# Designing a nanobody against UPF0235 protein A3A02_02580

The target is UPF0235 protein A3A02_02580 from Candidatus Buchananbacteria: MTAKRIIIEVKPNAKEIKVEKITDNIYKIKLTASPIGGQANRQLIEVLAQYWGVAKSQVEIKSGRNSKSKVLIIYG

The starting nanobody, numbered sequentially like the target, is: QVQLQESGGGLVQAGGSLRLSCAVSGIPASTAGMYWYRQAPGKQRELVAIILPLGLLIYADSAKGRFTISRDNTKNTVYLQMDNLKPEDTAVYYCNAVKNLIEYWGQGTQVTVSS

A model of the two together, with the target as the first chain:
Amino acid sequence: MTAKRIIIEVKPNAKEIKVEKITDNIYKIKLTASPIGGQANRQLIEVLAQYWGVAKSQVEIKSGRNSKSKVLIIYG
Amino acid sequence: QVQLQESGGGLVQAGGSLRLSCAVSGIPASTAGMYWYRQAPGKQRELVAIILPLGLLIYADSAKGRFTISRDNTKNTVYLQMDNLKPEDTAVYYCNAVKNLIEYWGQGTQVTVSS
């Protein structure tokens, strides 16, 4: 079973969704959802699961849930 | 087994158009992240466009307004419509799919834009 650890910088309330791969393990991501009520975190998981072709349950916010800088684990 | 086969490249005059195709076998393209990349000689491979399983489209700045990614699920094929082509668009264009964290790549198709 493969797991991938990434560091992401998230900008919520953007005009468009954008995924920018900086390195294999570092991404910058713009989301249209509000950061309020966990909305941006839900959109983040949804977009990244699709980006990597995995189920949403395979994407975990490991740290930084309330921060623009987050660590995610993606289980293969 | 998963295979990606690009086609539709060629030589075109500046201002012209091409449509690239990526035929996908072994998985439904609708279940994978589908990408177009390009690589010009001496340059790093760069992202052009993404279509996600639920239909979200994401474009690189260099592609916005000129290029359109799409998917035909009945043909299991992903397209890149390239309009108003410029000499700087000259590159090998690659189709890429990601499913279950596994990356699949096509062999590439050459696009050459003459002035």

All structures and outcomes here come from computation, and none is measured.

## CDR1, CDR2 and the target helix

Design 1 introduces Gly33→Ser, Tyr35→Glu and Leu54→Ile into the binder. Gly33 grazes target Gln50 and Tyr51, Tyr35 packs against that tyrosine and hydrogen-bonds to its backbone, and Leu54 holds the glutamine through packing and a backbone hydrogen bond. What happens to binding?

Result: Predicted binding decreases, with no reliable pose. Losing aromatic packing may contribute. The starting sequence remains the incumbent, the design on which replacements are made until one improves on it.

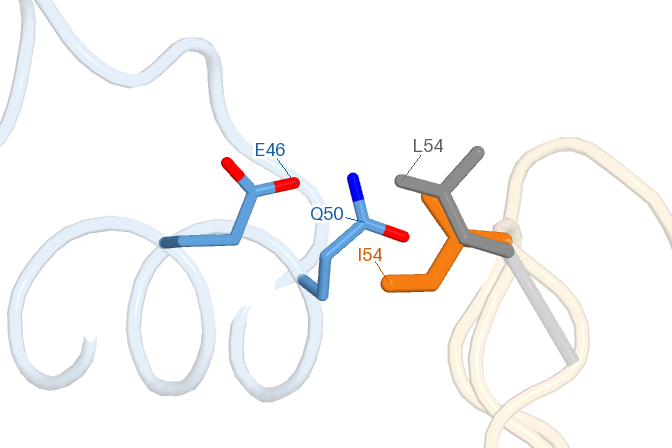
Leu54→Ile near target Glu46 and Gln50, with the old side chain gray, the new one orange and target residues blue. Dashes in these pictures mark polar contacts in a single prediction; the discussion ignores those that don't recur across predictions.

Binder Pro53 rests against target Gln50. Does Pro53→Ile strengthen binding?

Result: No, modelled binding gets weaker, and the binder's placement becomes uncertain. Proline's ring restricts the backbone, which may hold CDR2 in a shape that fits the helix.

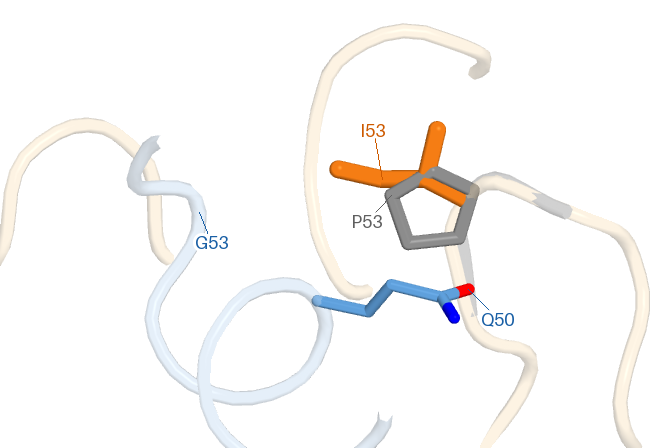
Pro53→Ile beside target Gln50 and Gly53.

## The loops around the helix and its flanks

Binder Leu56 touches target Ile17, and Asn100 forms a backbone hydrogen bond with target Gly53. Leu101 bonds likewise with target Trp52 and nestles against it, Val54 and Ile74. Would Leu56→Phe, Asn100→Asp and Leu101→Ile together mature affinity?

Result: No, predicted affinity erodes sharply. No dependable complex emerges, but even swaps between hydrophobic residues change shape and could spoil a close fit.

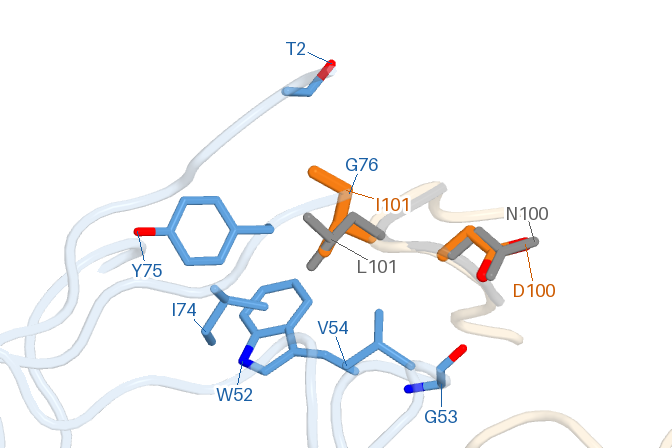
Leu101→Ile and Asn100→Asp near target Trp52, Gly53, Val54 and Ile74.

Design 4 pairs Tyr35→Leu, at the contact with target Tyr51, with Ile58→Arg, where the binder skims target Ile17, Lys18 and Val19. How well does it bind?

Result: Probably far less well, and the prediction settles on no pose. Arginine may be repelled by target Lys18, although its effect cannot be separated from the tyrosine's removal.

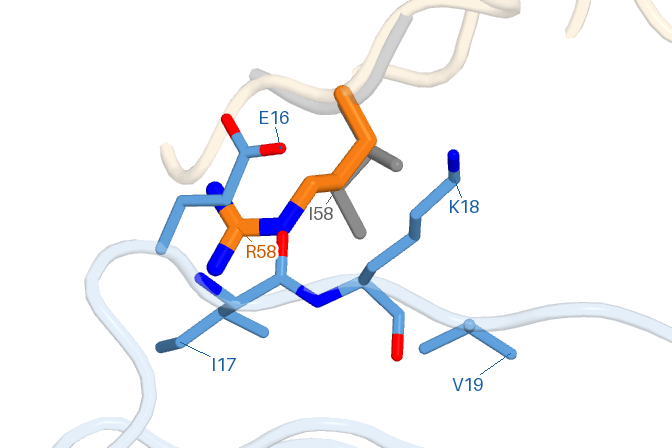
Ile58→Arg, overlaid on the incumbent's pose, near target Glu16 through Val19.

Binder Leu52 and Pro53 lean on target Gln50, which Gly33 only brushes. Should we expect a boost from Gly33→Leu, Leu52→Asp and Pro53→Arg?

Result: No, expect a steep decline. There is no trustworthy pose to inspect, but added bulk and charge plausibly disrupt packing against the helix.

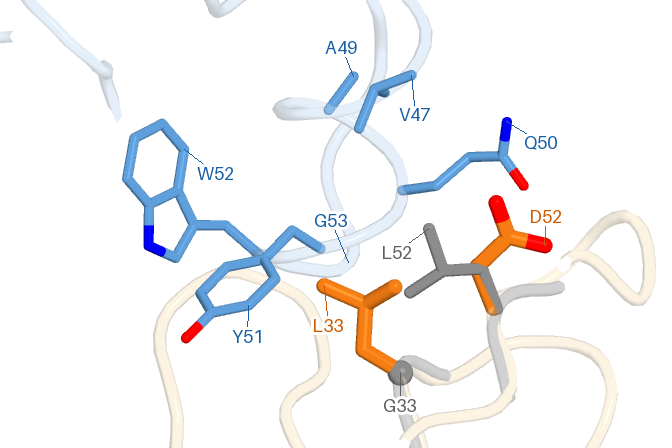
Leu52→Asp and Gly33→Leu, overlaid on the incumbent's pose, near target Gln50 and Tyr51.

Suppose Tyr35→Thr, Pro53→Arg and Leu56→Asp replace side chains that touch target Tyr51, Gln50 and Ile17, respectively. What happens to binding?

Result: Computed binding decreases, and the arrangement is unresolved. One possible cost is that charged aspartate makes a poor partner for the target's nonpolar Ile17.

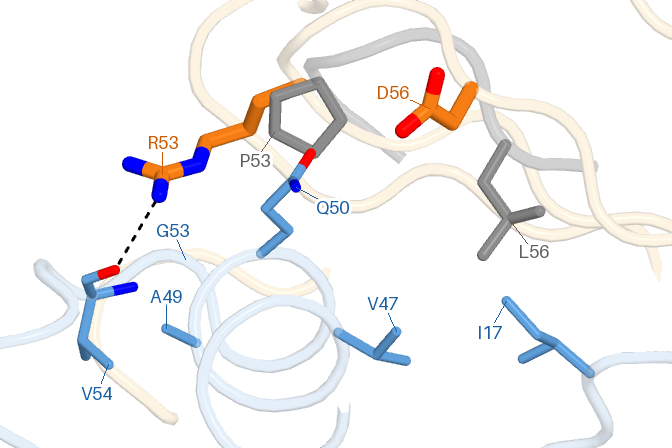
Pro53→Arg and Leu56→Asp with target Ile17 and Gln50.

Does Leu52→Pro alone, replacing a binder side chain that lies against target Gln50, strengthen binding?

Result: No, predicted binding gets much weaker, with no clear docking position. Proline offers less reach and lacks a backbone amide hydrogen, so it may both remove packing and distort CDR2.

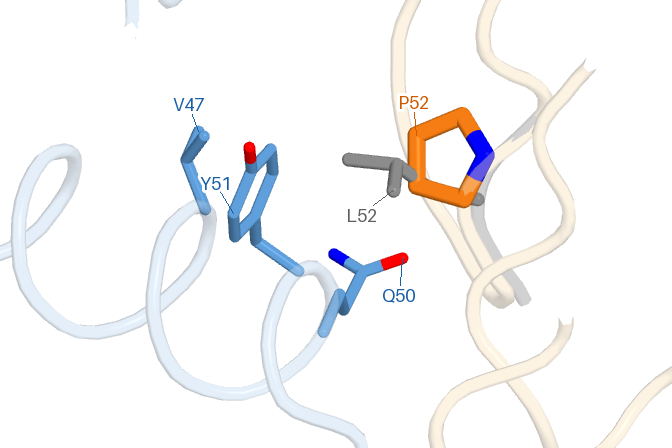
Leu52→Pro, overlaid on the incumbent's pose, near target Val47, Gln50 and Tyr51.

## The target's Ile17–Val19 stretch and Trp52 patch

Binder Ile58 makes only glancing contact with target Ile17, Lys18 and Val19. Would Ile58→Met count as affinity maturation?

Result: Yes, predicted affinity improves, and this design becomes the incumbent. Met58 packs against target Lys18 and Val19, while binder Leu101 gains contact with target Lys4. In this setting, the longer, flexible methionine seems to reach the strand more easily.

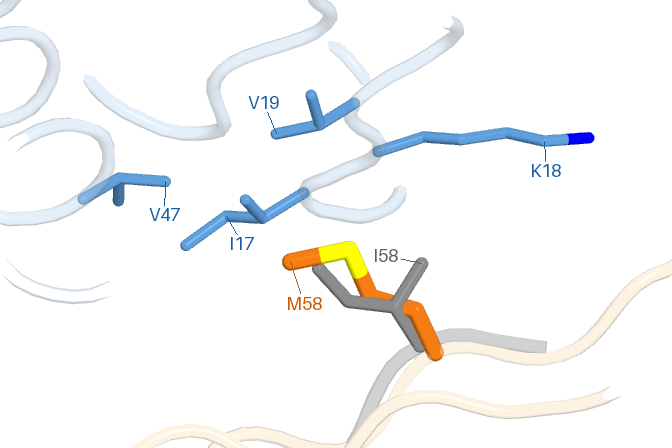
Ile58→Met beside target Ile17, Lys18 and Val19.

Binder Ile50 grazes target Tyr51, Val98 touches target Trp52, and Leu101 sits among target Lys4, Trp52, Ile74 and Gly76. After Ile50→Leu, Val98→Ile and Leu101→Phe, how well does the nanobody bind?

Result: Less well, by prediction. Leu50 has no lasting contact, Ile98 still touches target Trp52, and Phe101 meets target Lys4, Ile6 and Trp52, keeping its backbone bond. Binder Glu103 gains a salt bridge to target Lys21, but binder Asp61 loses its bridge to target Lys18. The binder may have shifted, giving up more than it gains.

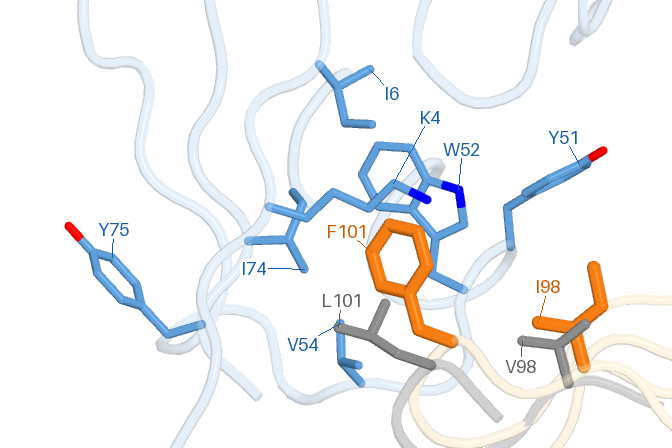
Leu101→Phe and Val98→Ile near target Lys4, Ile6 and Trp52.

Binder Ile50 lightly touches target Tyr51, while Asn100 pairs its backbone with those of target Trp52 and Gly53. Should Ile50→Met with Asn100→Ile boost binding?

Result: No, expect a large drop, with no credible pose. Asparagine adopts backbone shapes that isoleucine resists, so the pairing may suffer, though Met50 could also be responsible.

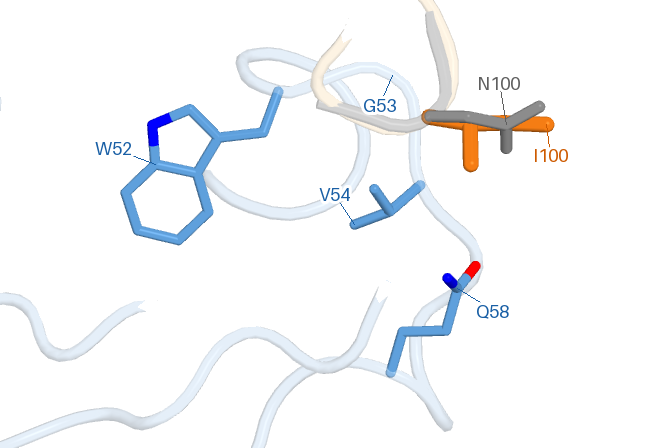
Asn100→Ile beside target Trp52, Gly53 and Val54.

Design 11 introduces Leu56→Val at the contact with target Ile17, and Leu101→Phe at the patch around target Trp52. What happens to binding?

Result: Modelled binding decreases greatly, and the new contacts cannot be assigned. Valine may be too short to reach target Ile17, but this pair does not isolate it.

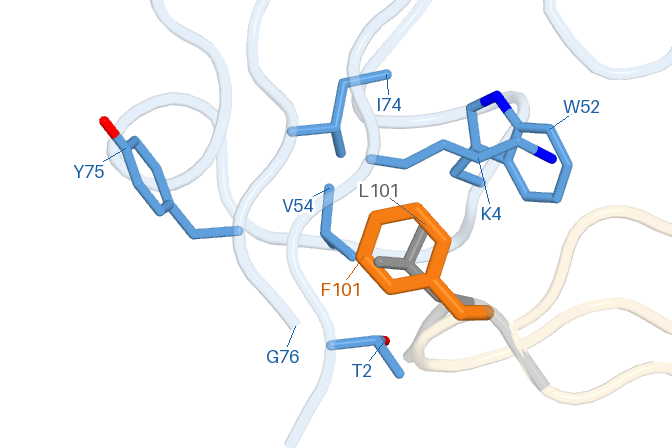
Leu101→Phe near target Lys4, Trp52 and Ile74.

Binder Leu52 and Leu54 press on target Gln50, and Leu101 on target Trp52 and its neighbours. Do Leu52→Asn, Leu54→Phe and Leu101→Glu strengthen binding?

Result: No, computed binding is far weaker, without a convincing complex. Burying glutamate against a largely hydrophobic patch is one likely penalty.

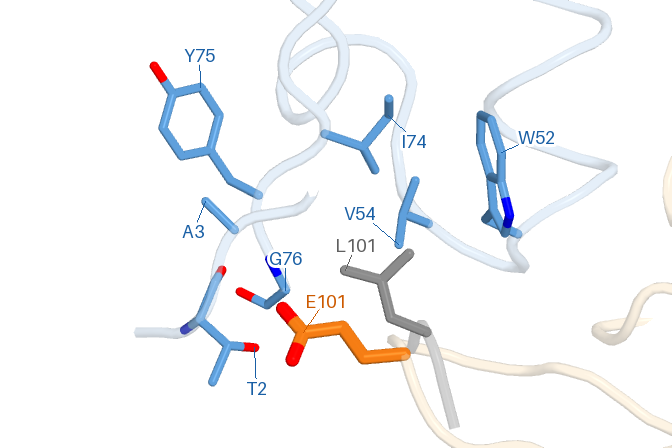
Leu101→Glu, overlaid on the incumbent's pose, near target Trp52, Val54 and Ile74.

## CDR2 and neighbouring CDR1

Binder Leu57 has no consistent target contact, while Met58 lies along target Lys18 and Val19. Would Leu57→Glu with Met58→Ile mature affinity?

Result: No, predicted affinity erodes. Glu57 finds no steady partner, and Ile58 only skims the strand. Binder Ile50 gains packing with target Tyr51, and Leu101 trades target Lys4 and Gly76 for Val54. Looser strand packing may explain the decline, though the added charge could matter too.

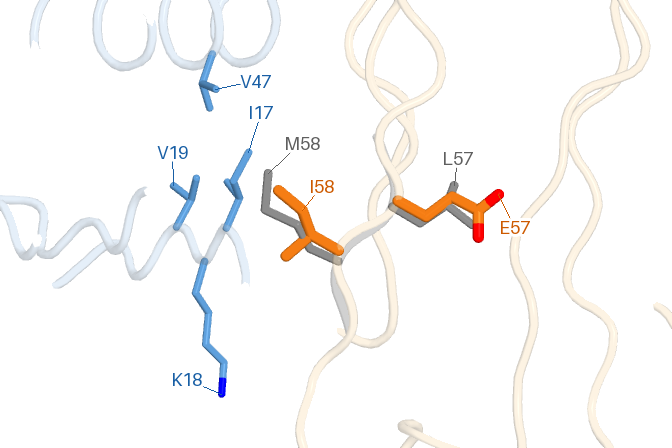
Met58→Ile and Leu57→Glu near target Ile17, Lys18 and Val19.

Binder Pro53 and Leu54 both sit against target Gln50. After Pro53→Ile and Leu54→Lys, how well does the design bind?

Result: Much less well, according to the prediction, which leaves the pose undetermined. Ile53 is already unfavorable alone in the starting sequence, and lysine may further disturb the loop's packing.

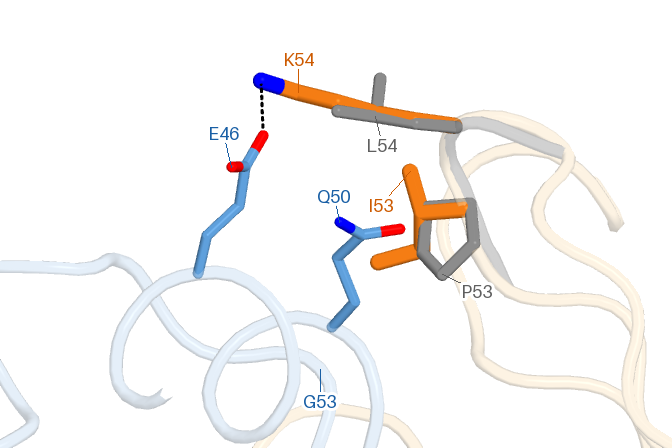
Leu54→Lys and Pro53→Ile near target Glu46, Gln50 and Gly53.

Binder Thr31 brushes target Gly53, Leu54 holds target Gln50, and Met58 covers target Lys18 and Val19. Should we expect Thr31→Lys, Leu54→Lys and Met58→Ile to boost binding?

Result: No, expect a severe decline. No reliable placement emerges, perhaps because packing weakens at the helix and strand together.

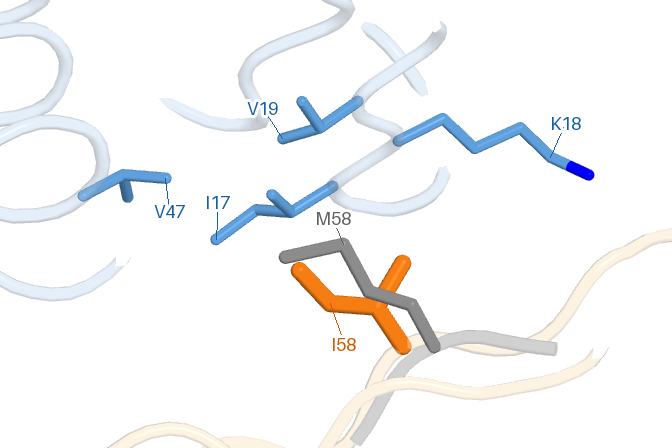
Met58→Ile beside target Ile17, Lys18 and Val19.

Binder Tyr35 packs against and hydrogen-bonds to target Tyr51, and Leu56 touches target Ile17. What happens to binding with Tyr35→Asn and Leu56→Ile?

Result: Predicted binding increases, and both replacements join Met58 in the incumbent. Asn35 makes no steady contact, Ile56 still meets target Ile17, and binder Ile50 now packs against target Tyr51. Removing the bulky ring may let the helix settle onto Ile50. Size cannot be the whole story, since the designs containing Glu35, Leu35 or Thr35 fare poorly, each with other replacements.

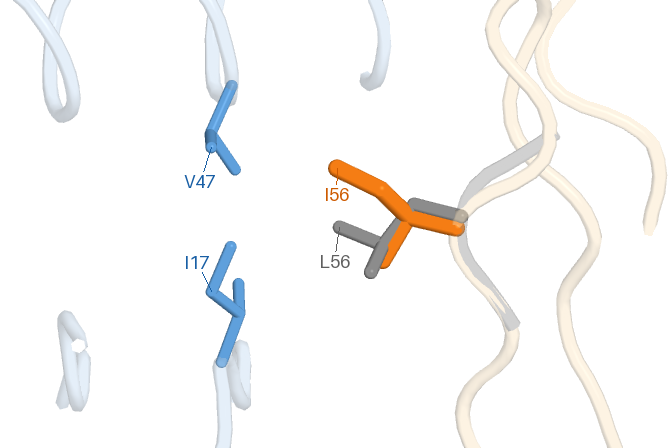
Leu56→Ile near target Ile17 and Val47.

## The loops facing target Gln50 through Gly53

Binder Ala32 grazes target Gln50, Met58 rests on target Lys18 and Val19, and Leu101 now touches target Trp52, Ile74 and Gly76. Do Ala32→Gly, Met58→Ile and Leu101→Phe strengthen binding?

Result: Yes, modelled binding strengthens, and all three enter the incumbent. Phe101 packs against target Lys4, Trp52 and Ile74, and Ile58 against target Ile17 and Lys18. Gly32 makes only light contact, but binder Gly33 gains backbone hydrogen bonds with target Gln50 and Tyr51, and the backbone of binder Tyr59 bonds to target Lys18.

Glycine may let CDR1 approach the helix more closely, though no replacement is isolated. Ile58 and Phe101 also appear in losing designs, which suggests that their value depends on their neighbours.

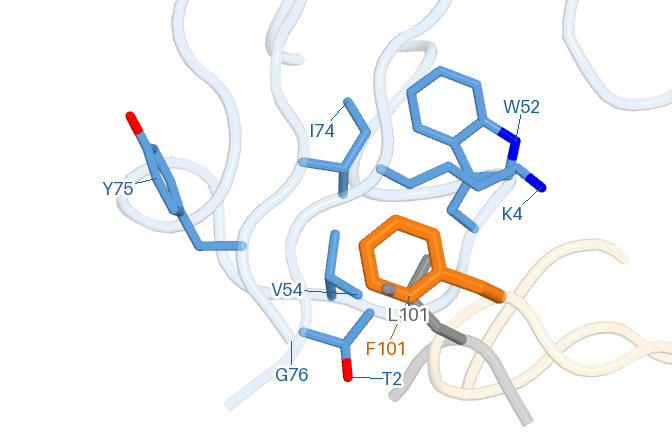
Leu101→Phe among target Lys4, Trp52, Val54 and Ile74.

Binder Pro53 still leans on target Gln50. Would Pro53→His be an affinity-maturing replacement?

Result: No, computed affinity falls sharply, and the pose becomes unreliable. Histidine and isoleucine differ chemically, yet each loses alone, suggesting that proline's compact, constraining ring is what matters.

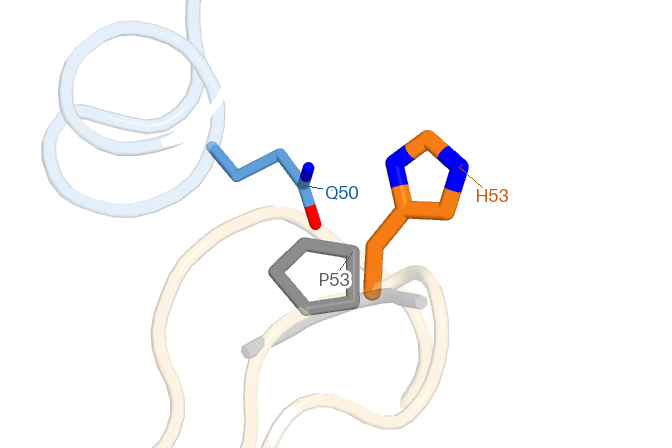
Pro53→His beside target Gln50.

Binder Thr31 skims target Gln50 and Gly53, while Phe101 contacts target Lys4, Trp52 and Ile74. After Thr31→Arg and Phe101→Leu, how well does the nanobody bind?

Result: It is predicted to bind far less well. Arg31 just reaches target Gly53, while Leu101 keeps the phenylalanine's partners and backbone bond and adds target Gly76. These contacts do not explain so large a loss.

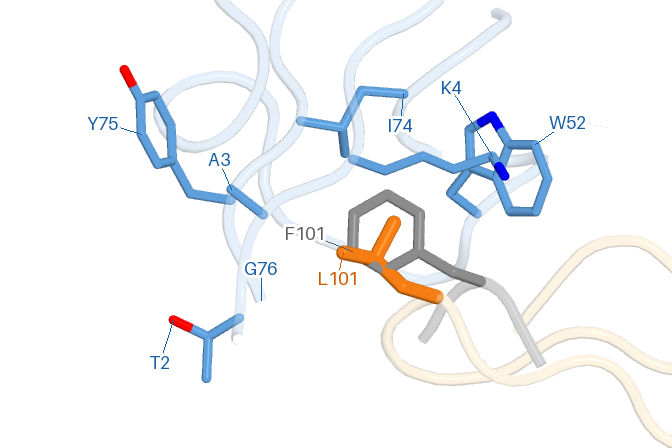
Phe101→Leu near target Lys4, Trp52, Ile74 and Gly76.

## The whole interface

Design 17 is the best overall, with predicted binding far better than the start. It carries Ala32→Gly, Tyr35→Asn, Leu56→Ile and Leu101→Phe, with position 58 back to isoleucine.

Its sequence is: QVQLQESGGGLVQAGGSLRLSCAVSGIPASTGGMNWYRQAPGKQRELVAIILPLGILIYADSAKGRFTISRDNTKNTVYLQMDNLKPEDTAVYYCNAVKNFIEYWGQGTQVTVSS

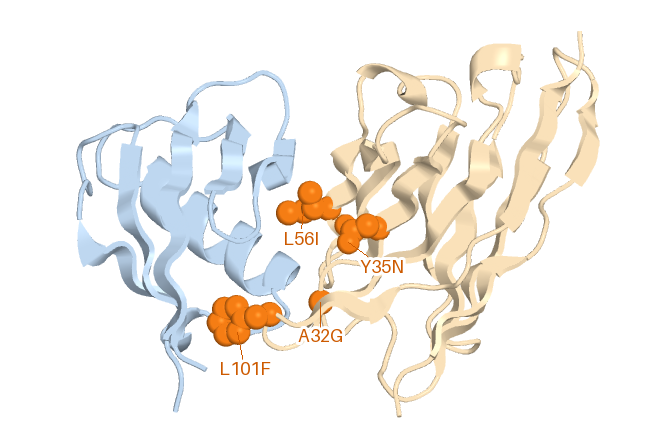
The final complex, with the target pale blue, the binder pale orange and side chains that differ from the start as orange spheres.

At the target's helical Gln50 and Tyr51, the predictions favor nonpolar packing from binder Ile50, Leu52, Pro53 and Leu54, with single replacements supporting Leu52 and Pro53 most directly. In CDR1 they favor a small Gly32 beside a backbone-bonded Gly33, along with Asn35, although that evidence comes from combinations.

Along target Ile17 through Val19, they favor aliphatic side chains: binder Ile56, and methionine or isoleucine at 58 depending on context. Around target Trp52, they favor binder Val98 and a large hydrophobic residue at 101, with Asn100 and Phe101 supplying backbone hydrogen bonds. Binder Asp61, Lys64 and Glu103 form modelled salt bridges with target Lys18, Glu16 and Lys21, respectively, though no replacement tests them.

The predictions argue against replacing Pro53 or putting proline at 52. Every design that adds a charged residue also loses, always alongside other replacements, so the favored approach is to keep the packing surfaces uncharged and leave room for the backbones to meet.